# Fitting a nanobody to FlgC

FlgC is a protein of the rod in the bacterial flagellar basal body. The site considered here lies across helices that mix hydrophobic side chains with polar and charged ones.

Target sequence: MKWGRGMLKFFALFNILAITSYAGEGDSLSSAIAISAAGMRAQNERLKIITQNIANSEVTGANPNEDPYRRKQIIFKNVYNDNLKAVTVKVDRITPDKSDFILKYEPNHPAADANGYVKYPNINNVIESVDAKEAQRTFEANLSAMEIARANQSKIIDLMR

Starting nanobody: DVQLVESGGGLVQPGGSLRLSCAASGRTLSDFSSGWFRQAPGKEREFIGAIFKGDGFTYYALSEYGRFTISRDNSKNTLYLQMNSLRPEDTAVYYCAALSGFSVLKAESYDYWGQGTLVTVSS

Folding the sequences together gives this model.
Amino acid sequence: MKWGRGMLKFFALFNILAITSYAGEGDSLSSAIAISAAGMRAQNERLKIITQNIANSEVTGANPNEDPYRRKQIIFKNVYNDNLKAVTVKVDRITPDKSDFILKYEPNHPAADANGYVKYPNINNVIESVDAKEAQRTFEANLSAMEIARANQSKIIDLMR
Amino acid sequence: DVQLVESGGGLVQPGGSLRLSCAASGRTLSDFSSGWFRQAPGKEREFIGAIFKGDGFTYYALSEYGRFTISRDNSKNTLYLQMNSLRPEDTAVYYCAALSGFSVLKAESYDYWGQGTLVTVSS
Repeated sequence: MKWGRGMLKFFALFNILAITSYAGEGDSLSSAIAISAAGMRAQNERLKIITQNIANSEVTGANPNEDPYRRKQIIFKNVYNDNLKAVTVKVDRITPDKSDFILKYEPNHPAADANGYVKYPNINNVIESVDAKEAQRTFEANLSAMEIARANQSKIIDLMR
Repeated sequence: DVQLVESGGGLVQPGGSLRLSCAASGRTLSDFSSGWFRQAPGKEREFIGAIFKGDGFTYYALSEYGRFTISRDNSKNTLYLQMNSLRPEDTAVYYCAALSGFSVLKAESYDYWGQGTLVTVSS
């Protein structure tokens, strides 16, 4: 910094390459943190929906004409962020699963129809539980990626000290 | 440095609810990621969930999802754990903890710990 313009010509060629590398590296680290954080939020919202489905998997109607709890599903979308120059994931919507309810023969149940069948939620708890574990693993992978990017960012700051 | 004091533990019947508090002093709790852990007799300390520093994003251990809610009241500098649908297996000493980073899943990453509050779930 205290050196004059004379070193700038040689240092400018090296600095252009180094500045480009550093600027790209810094932008990449900030984008990686933001992408990872968006992925964590997305998987957390997915987990909320899955756990609601599991908790309500036995919730029938009060009578034969009332539908049981209907499985919710979460839809994601990709959104380009101009500030990050990167695509991040966001929740698009939460929508009911339109598949058929499960019928069980329980003629003494308050929601049993004239034939003795009760409508149960269109939820398979085994599938939901596997999906929950997958969402948790994906959340933790995004957290790990964010921690790595933050650690590398800290190393760059320390080198500049 | 931040000092943490848990309160609100006690005896509760199965199916009941309990709200734990973790009052912080010395530093603003929102400058930290904060977590709840528990330790049952004869068992390893178990992660329950965390709230990240800054915007208050929360994450929970899968087994506790939907039953437990973590919140932070910045005006009172206090962290909360709302526990619903309690079971005898939830009997443990509950700890709040804080760290300056984001490594919320690992107990060894937490720099500041409360002394714990006992929760007993029994008929």

Residues are numbered sequentially along each chain, not by an antibody scheme. All structures and outcomes here are computed predictions, plausible but untested by experiment. Each mutant is built on the running best, initially the starting nanobody, and compared with it.

## The CDR2 and CDR3 contact surface

Problem: Binder F57 rests against target M40, R41, N44 and F139. Binder Y59 touches target F139 and hydrogen-bonds to Q136, while binder S103 hydrogen-bonds to target E147. What do F57Y, Y59R and S103K do together?

Solution: They are predicted to weaken binding greatly and are dropped. No reliable pose emerges. Long, positive side chains may fit poorly here, but no single mutation can be blamed.

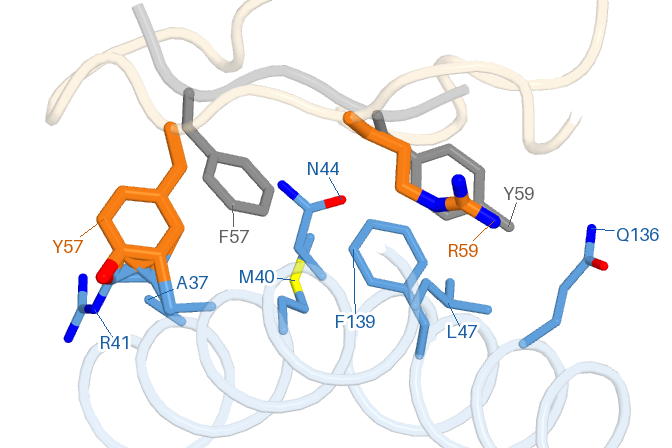
F57Y and Y59R near target M40, R41, Q136 and F139, with old side chains gray, new ones orange and target residues blue. Only one of the repeated predictions is pictured each time, with dashes for its possible hydrogen bonds; the text goes by what most predictions agree on, which may be fewer bonds.

Problem: Binder F52 contacts target M40 and L143, binder S103 bonds to target E147, and binder L105 meets target E140 and L143. How does a mutant with F52I, S103N and L105V fare?

Solution: Predicted binding is about the same, so the running best stays. I52 keeps the old partners, N103 only grazes target S144 and E147, and V105 retains target E140. Binder F57 loses target N44, but a new hydrogen bond from binder F102's backbone to target E147 may offset the losses.

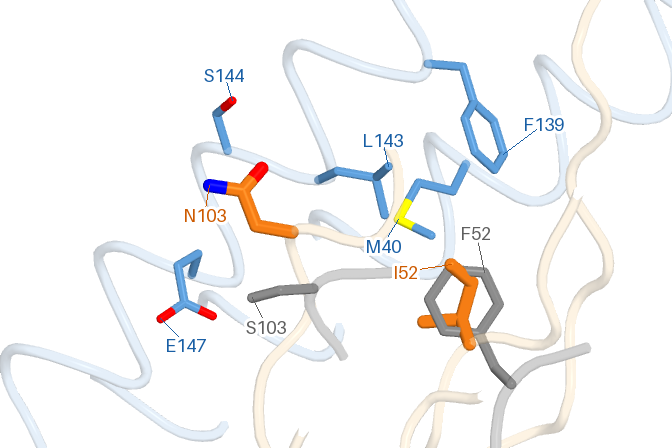
F52I and S103N with target M40, L143, S144 and E147.

Problem: What if F57W enlarges the ring lying on target M40, R41, N44 and F139?

Solution: Modelled binding hardly moves, and the mutation is not kept. W57 holds those contacts except N44, while binder F52 loses target L143. The larger ring seems to fit without adding anything.

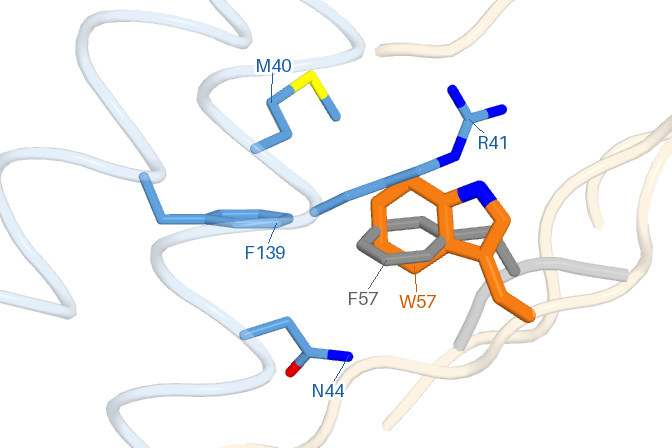
F57W with target M40, R41, N44 and F139.

Problem: F52W, Y59L and S103R replace residues touching, respectively, target M40 and L143, Q136 and F139, and E147. What follows?

Solution: This mutant is predicted to weaken binding sharply and is discarded. Its placement is uncertain. Like the earlier mutant containing S103K, it puts a long, positive residue at 103, which may crowd the interface, though neither isolates that change.

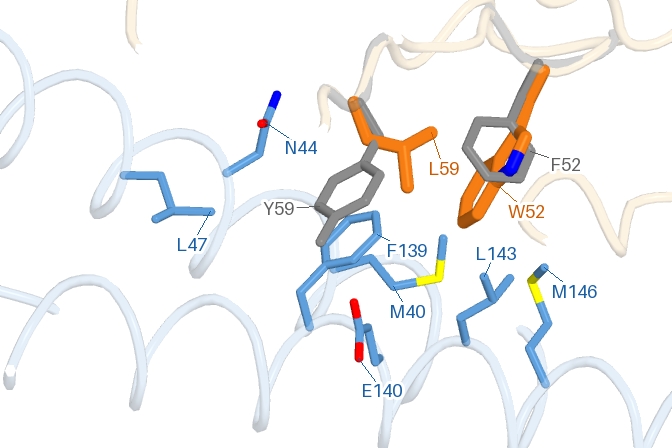
F52W and Y59L, laid onto the earlier design's pose, with target M40, F139 and L143.

Problem: Binder V104 only brushes target L143 and E147. What does V104Y do?

Solution: Tyrosine is predicted to weaken binding, so valine stays. There is no dependable pose to inspect, but the ring may need more room than is available.

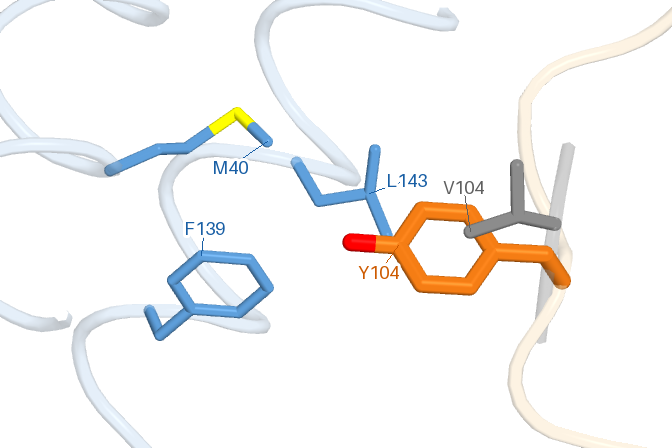
V104Y with target M40, F139 and L143.

Problem: And V104K, at that same light contact with target L143 and E147?

Solution: Predicted binding weakens again, and lysine is set aside. Despite the nearby negative charge, the mutant finds no settled pose. Both results suggest that this position prefers a compact side chain.

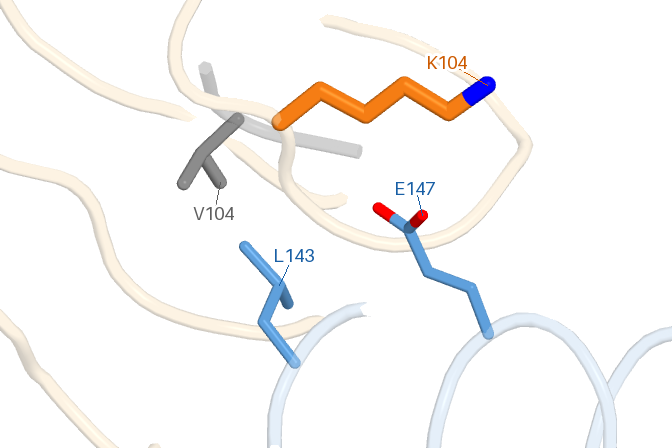
V104K with target L143 and E147.

Problem: Binder F52 and F57 share target M40, while binder L105 lies against target E140 and L143. What comes of combining F52V, F57Y and L105Y?

Solution: The combination is expected to weaken binding severely and is dropped. Its contacts cannot be assigned reliably. Reshaping so much of the hydrophobic surface at once may spoil the fit.

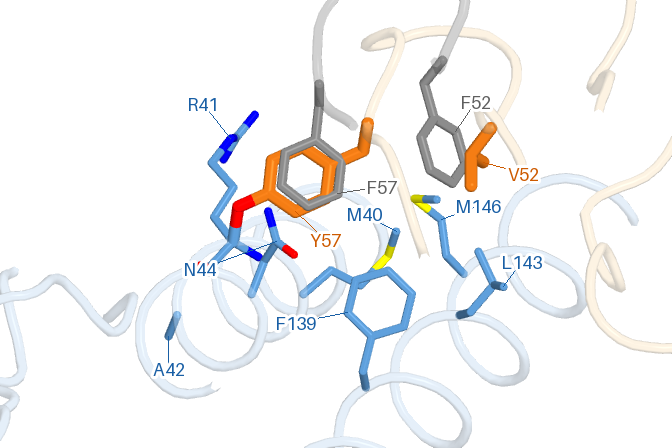
F57Y and F52V with target M40, R41, F139 and L143.

## CDR2 beside target N44 and F139

Problem: Binder T58 hydrogen-bonds through its backbone to target N44. Does T58A matter?

Solution: Yes, it is predicted to strengthen binding, and it joins the running best. The backbone bond survives, since it does not need threonine's side chain. Binder K53 now sits near the similarly positive target R150, so the contacts do not explain the gain.

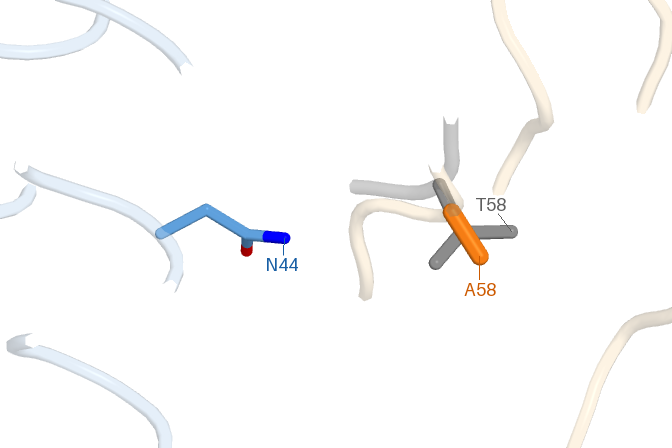
T58A with target N44.

Problem: In the running best, binder Y59 leans on target F139. What happens when Y59F removes its hydroxyl?

Solution: Binding is predicted to weaken, and the running best keeps tyrosine. F59 still meets target F139, and binder K53 is no longer close to target R150. Neither observation accounts for the loss.

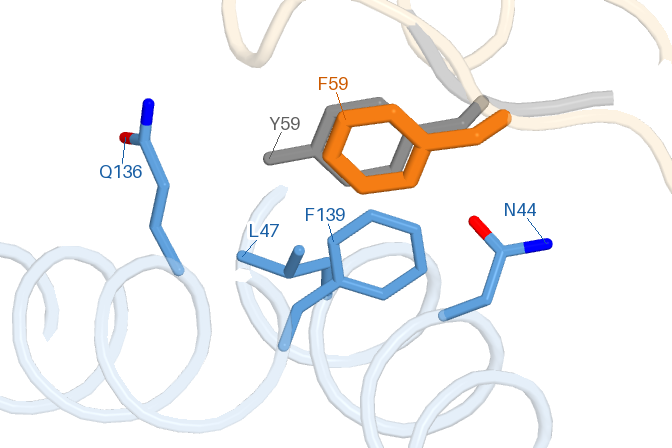
Y59F with target N44, L47, Q136 and F139.

## CDR3 beside target E147 and R150

Problem: Binder G101 makes only glancing contact with target E147 and R150. What does a negative charge, through G101D, bring?

Solution: Predicted binding is essentially unchanged, and glycine remains. D101 does form a salt bridge with target R150. The cost of shedding water, or the proximity of target E147, may cancel its benefit.

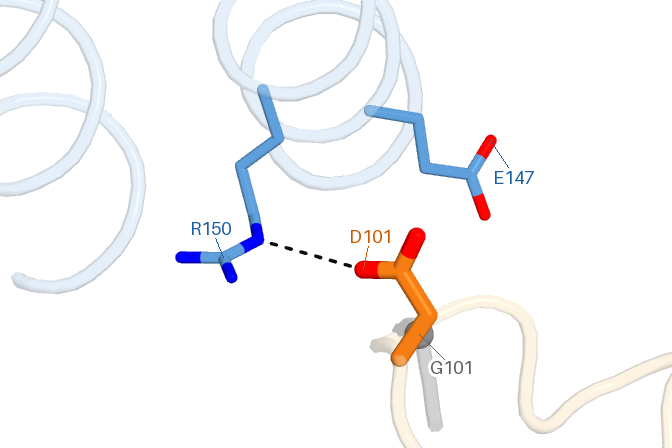
G101D with target E147 and R150.

Problem: Binder F102 covers target M146 and R150, and its backbone bonds to target E147. How does F102L compare?

Solution: Leucine is predicted to weaken binding and is not adopted. It still touches target M146 and R150 but lacks the backbone bond. A broad aromatic face probably covers those long side chains better.

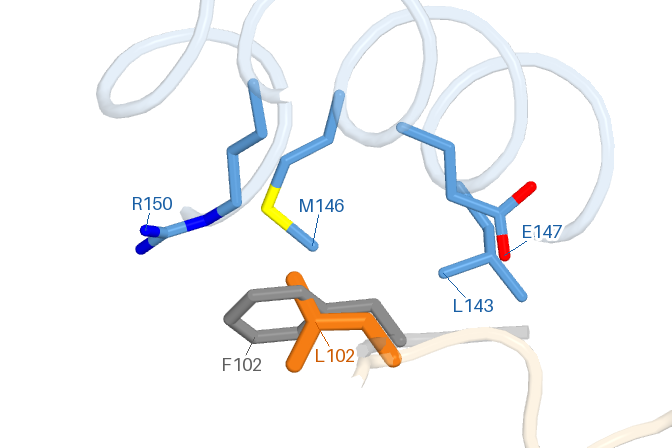
F102L with target L143, M146, E147 and R150.

## Around target M40, R41 and F139

Problem: What if F57Q puts a polar amide in place of the ring against target M40, R41, N44 and F139?

Solution: Computed binding stays about level, and the running best is retained. However, the nanobody adopts a different pose, with Q57 against target A18. This tie therefore says little about whether glutamine suits the original site.

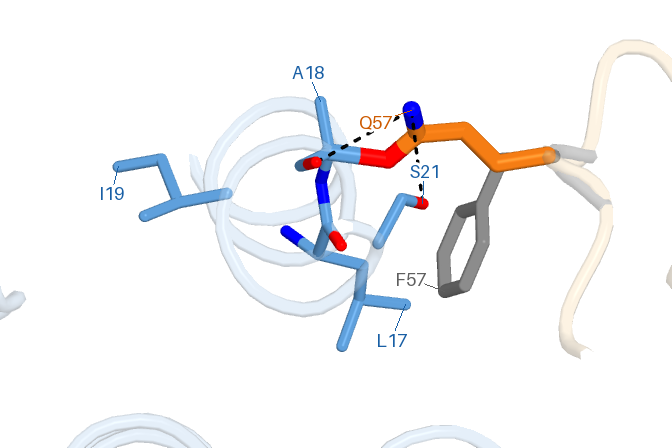
F57Q, with the old binder laid onto the new pose, near target L17, A18, I19 and S21.

Problem: Binder S33, in CDR1, has no consistent target contact. Binder F57 lies on the patch around target M40, and binder F102 on target M146 and R150. What do S33N, F57W and F102W do together?

Solution: They are predicted to strengthen binding, and all three carry forward. N33 has no lasting contact either, and both tryptophans keep their predecessors' packing partners. The backbone bond from position 102 to target E147 disappears, as does the close approach of binder K53 to target R150. Broader rings or reduced repulsion may help, but credit cannot be assigned: F57W alone was neutral earlier, and the others are never isolated.

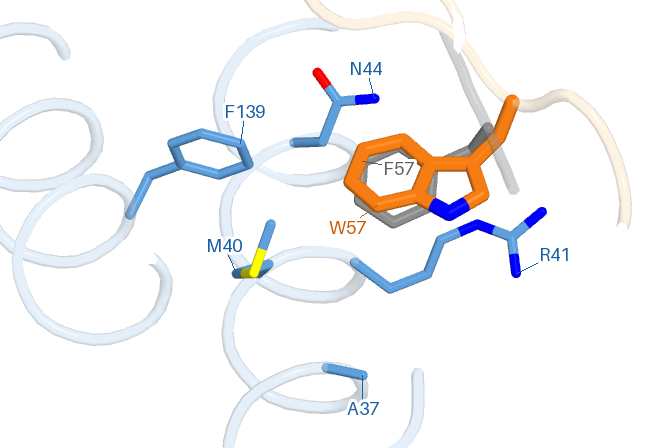
F57W with target A37, M40, R41, N44 and F139.

Problem: Binder D55 forms a salt bridge with target R41. What is the effect of D55Y?

Solution: Predicted binding weakens dramatically, so aspartate stays. The mutant has no trustworthy pose. Losing the charge pair, adding bulk, or both could be responsible.

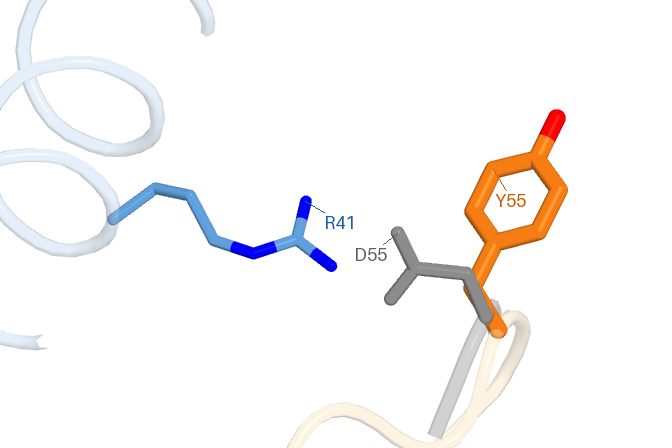
D55Y, laid onto the earlier design's pose, with target R41.

Problem: Binder Y59 still rests on target F139. What does Y59F do in the current running best?

Solution: This time it is predicted to strengthen binding, and it is kept. F59 stays on target F139, binder V104 gains packing against target L143, and binder F52 loses target F139. Since the same mutation was unfavorable before, its effect seems to depend on its surroundings, perhaps including the nearby W57.

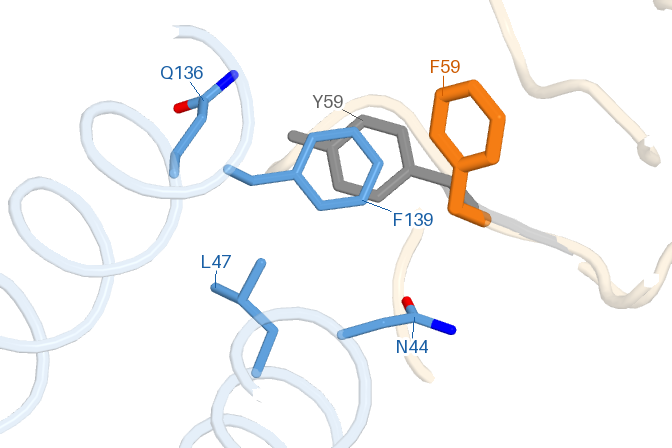
Y59F with target N44, L47, Q136 and F139.

## The whole interface

The overall best carries S33N, F57W, T58A, Y59F and F102W. Together they are predicted to strengthen binding greatly over the start, with a confidently modelled interface.

Final nanobody: DVQLVESGGGLVQPGGSLRLSCAASGRTLSDFNSGWFRQAPGKEREFIGAIFKGDGWAFYALSEYGRFTISRDNSKNTLYLQMNSLRPEDTAVYYCAALSGWSVLKAESYDYWGQGTLVTVSS

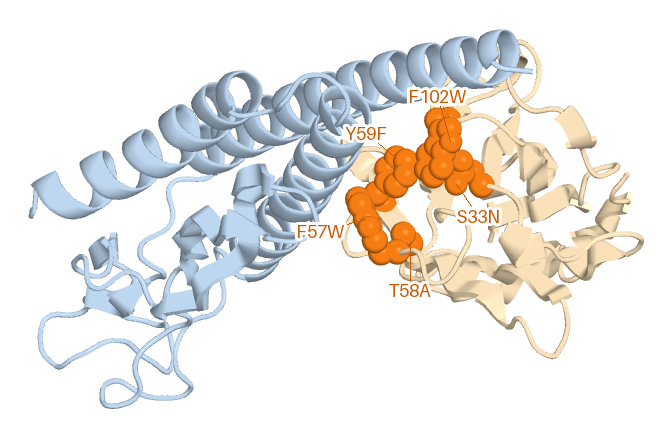
The final complex, with the target pale blue, the binder pale orange and side chains that differ from the start as orange spheres.

The predictions favor aromatic side chains spread along the helices. Binder F52 sits on target M40, W57 on target M40, R41, N44 and F139, F59 on target F139, and W102 on target M146 and R150. Framework Y65 covers target L47, K48 and T51, and framework L62 touches target Q136. Aliphatic V104 and L105 in CDR3 meet target L143.

Hydrogen bonds complete the fit. Binder Y65 and the backbone of the small A58 bond to target N44, and binder S103 makes a backbone bond with target E147. Aspartate is favored over tyrosine at binder position 55, although its salt bridge is not among the final contacts.

On the binder, the predictions argue against tyrosine or lysine at 104, leucine at 102 and, less certainly, long positive residues at 103. They favor phenylalanine at 59 only in the design that already carries N33, W57 and W102, so that choice should be judged in context.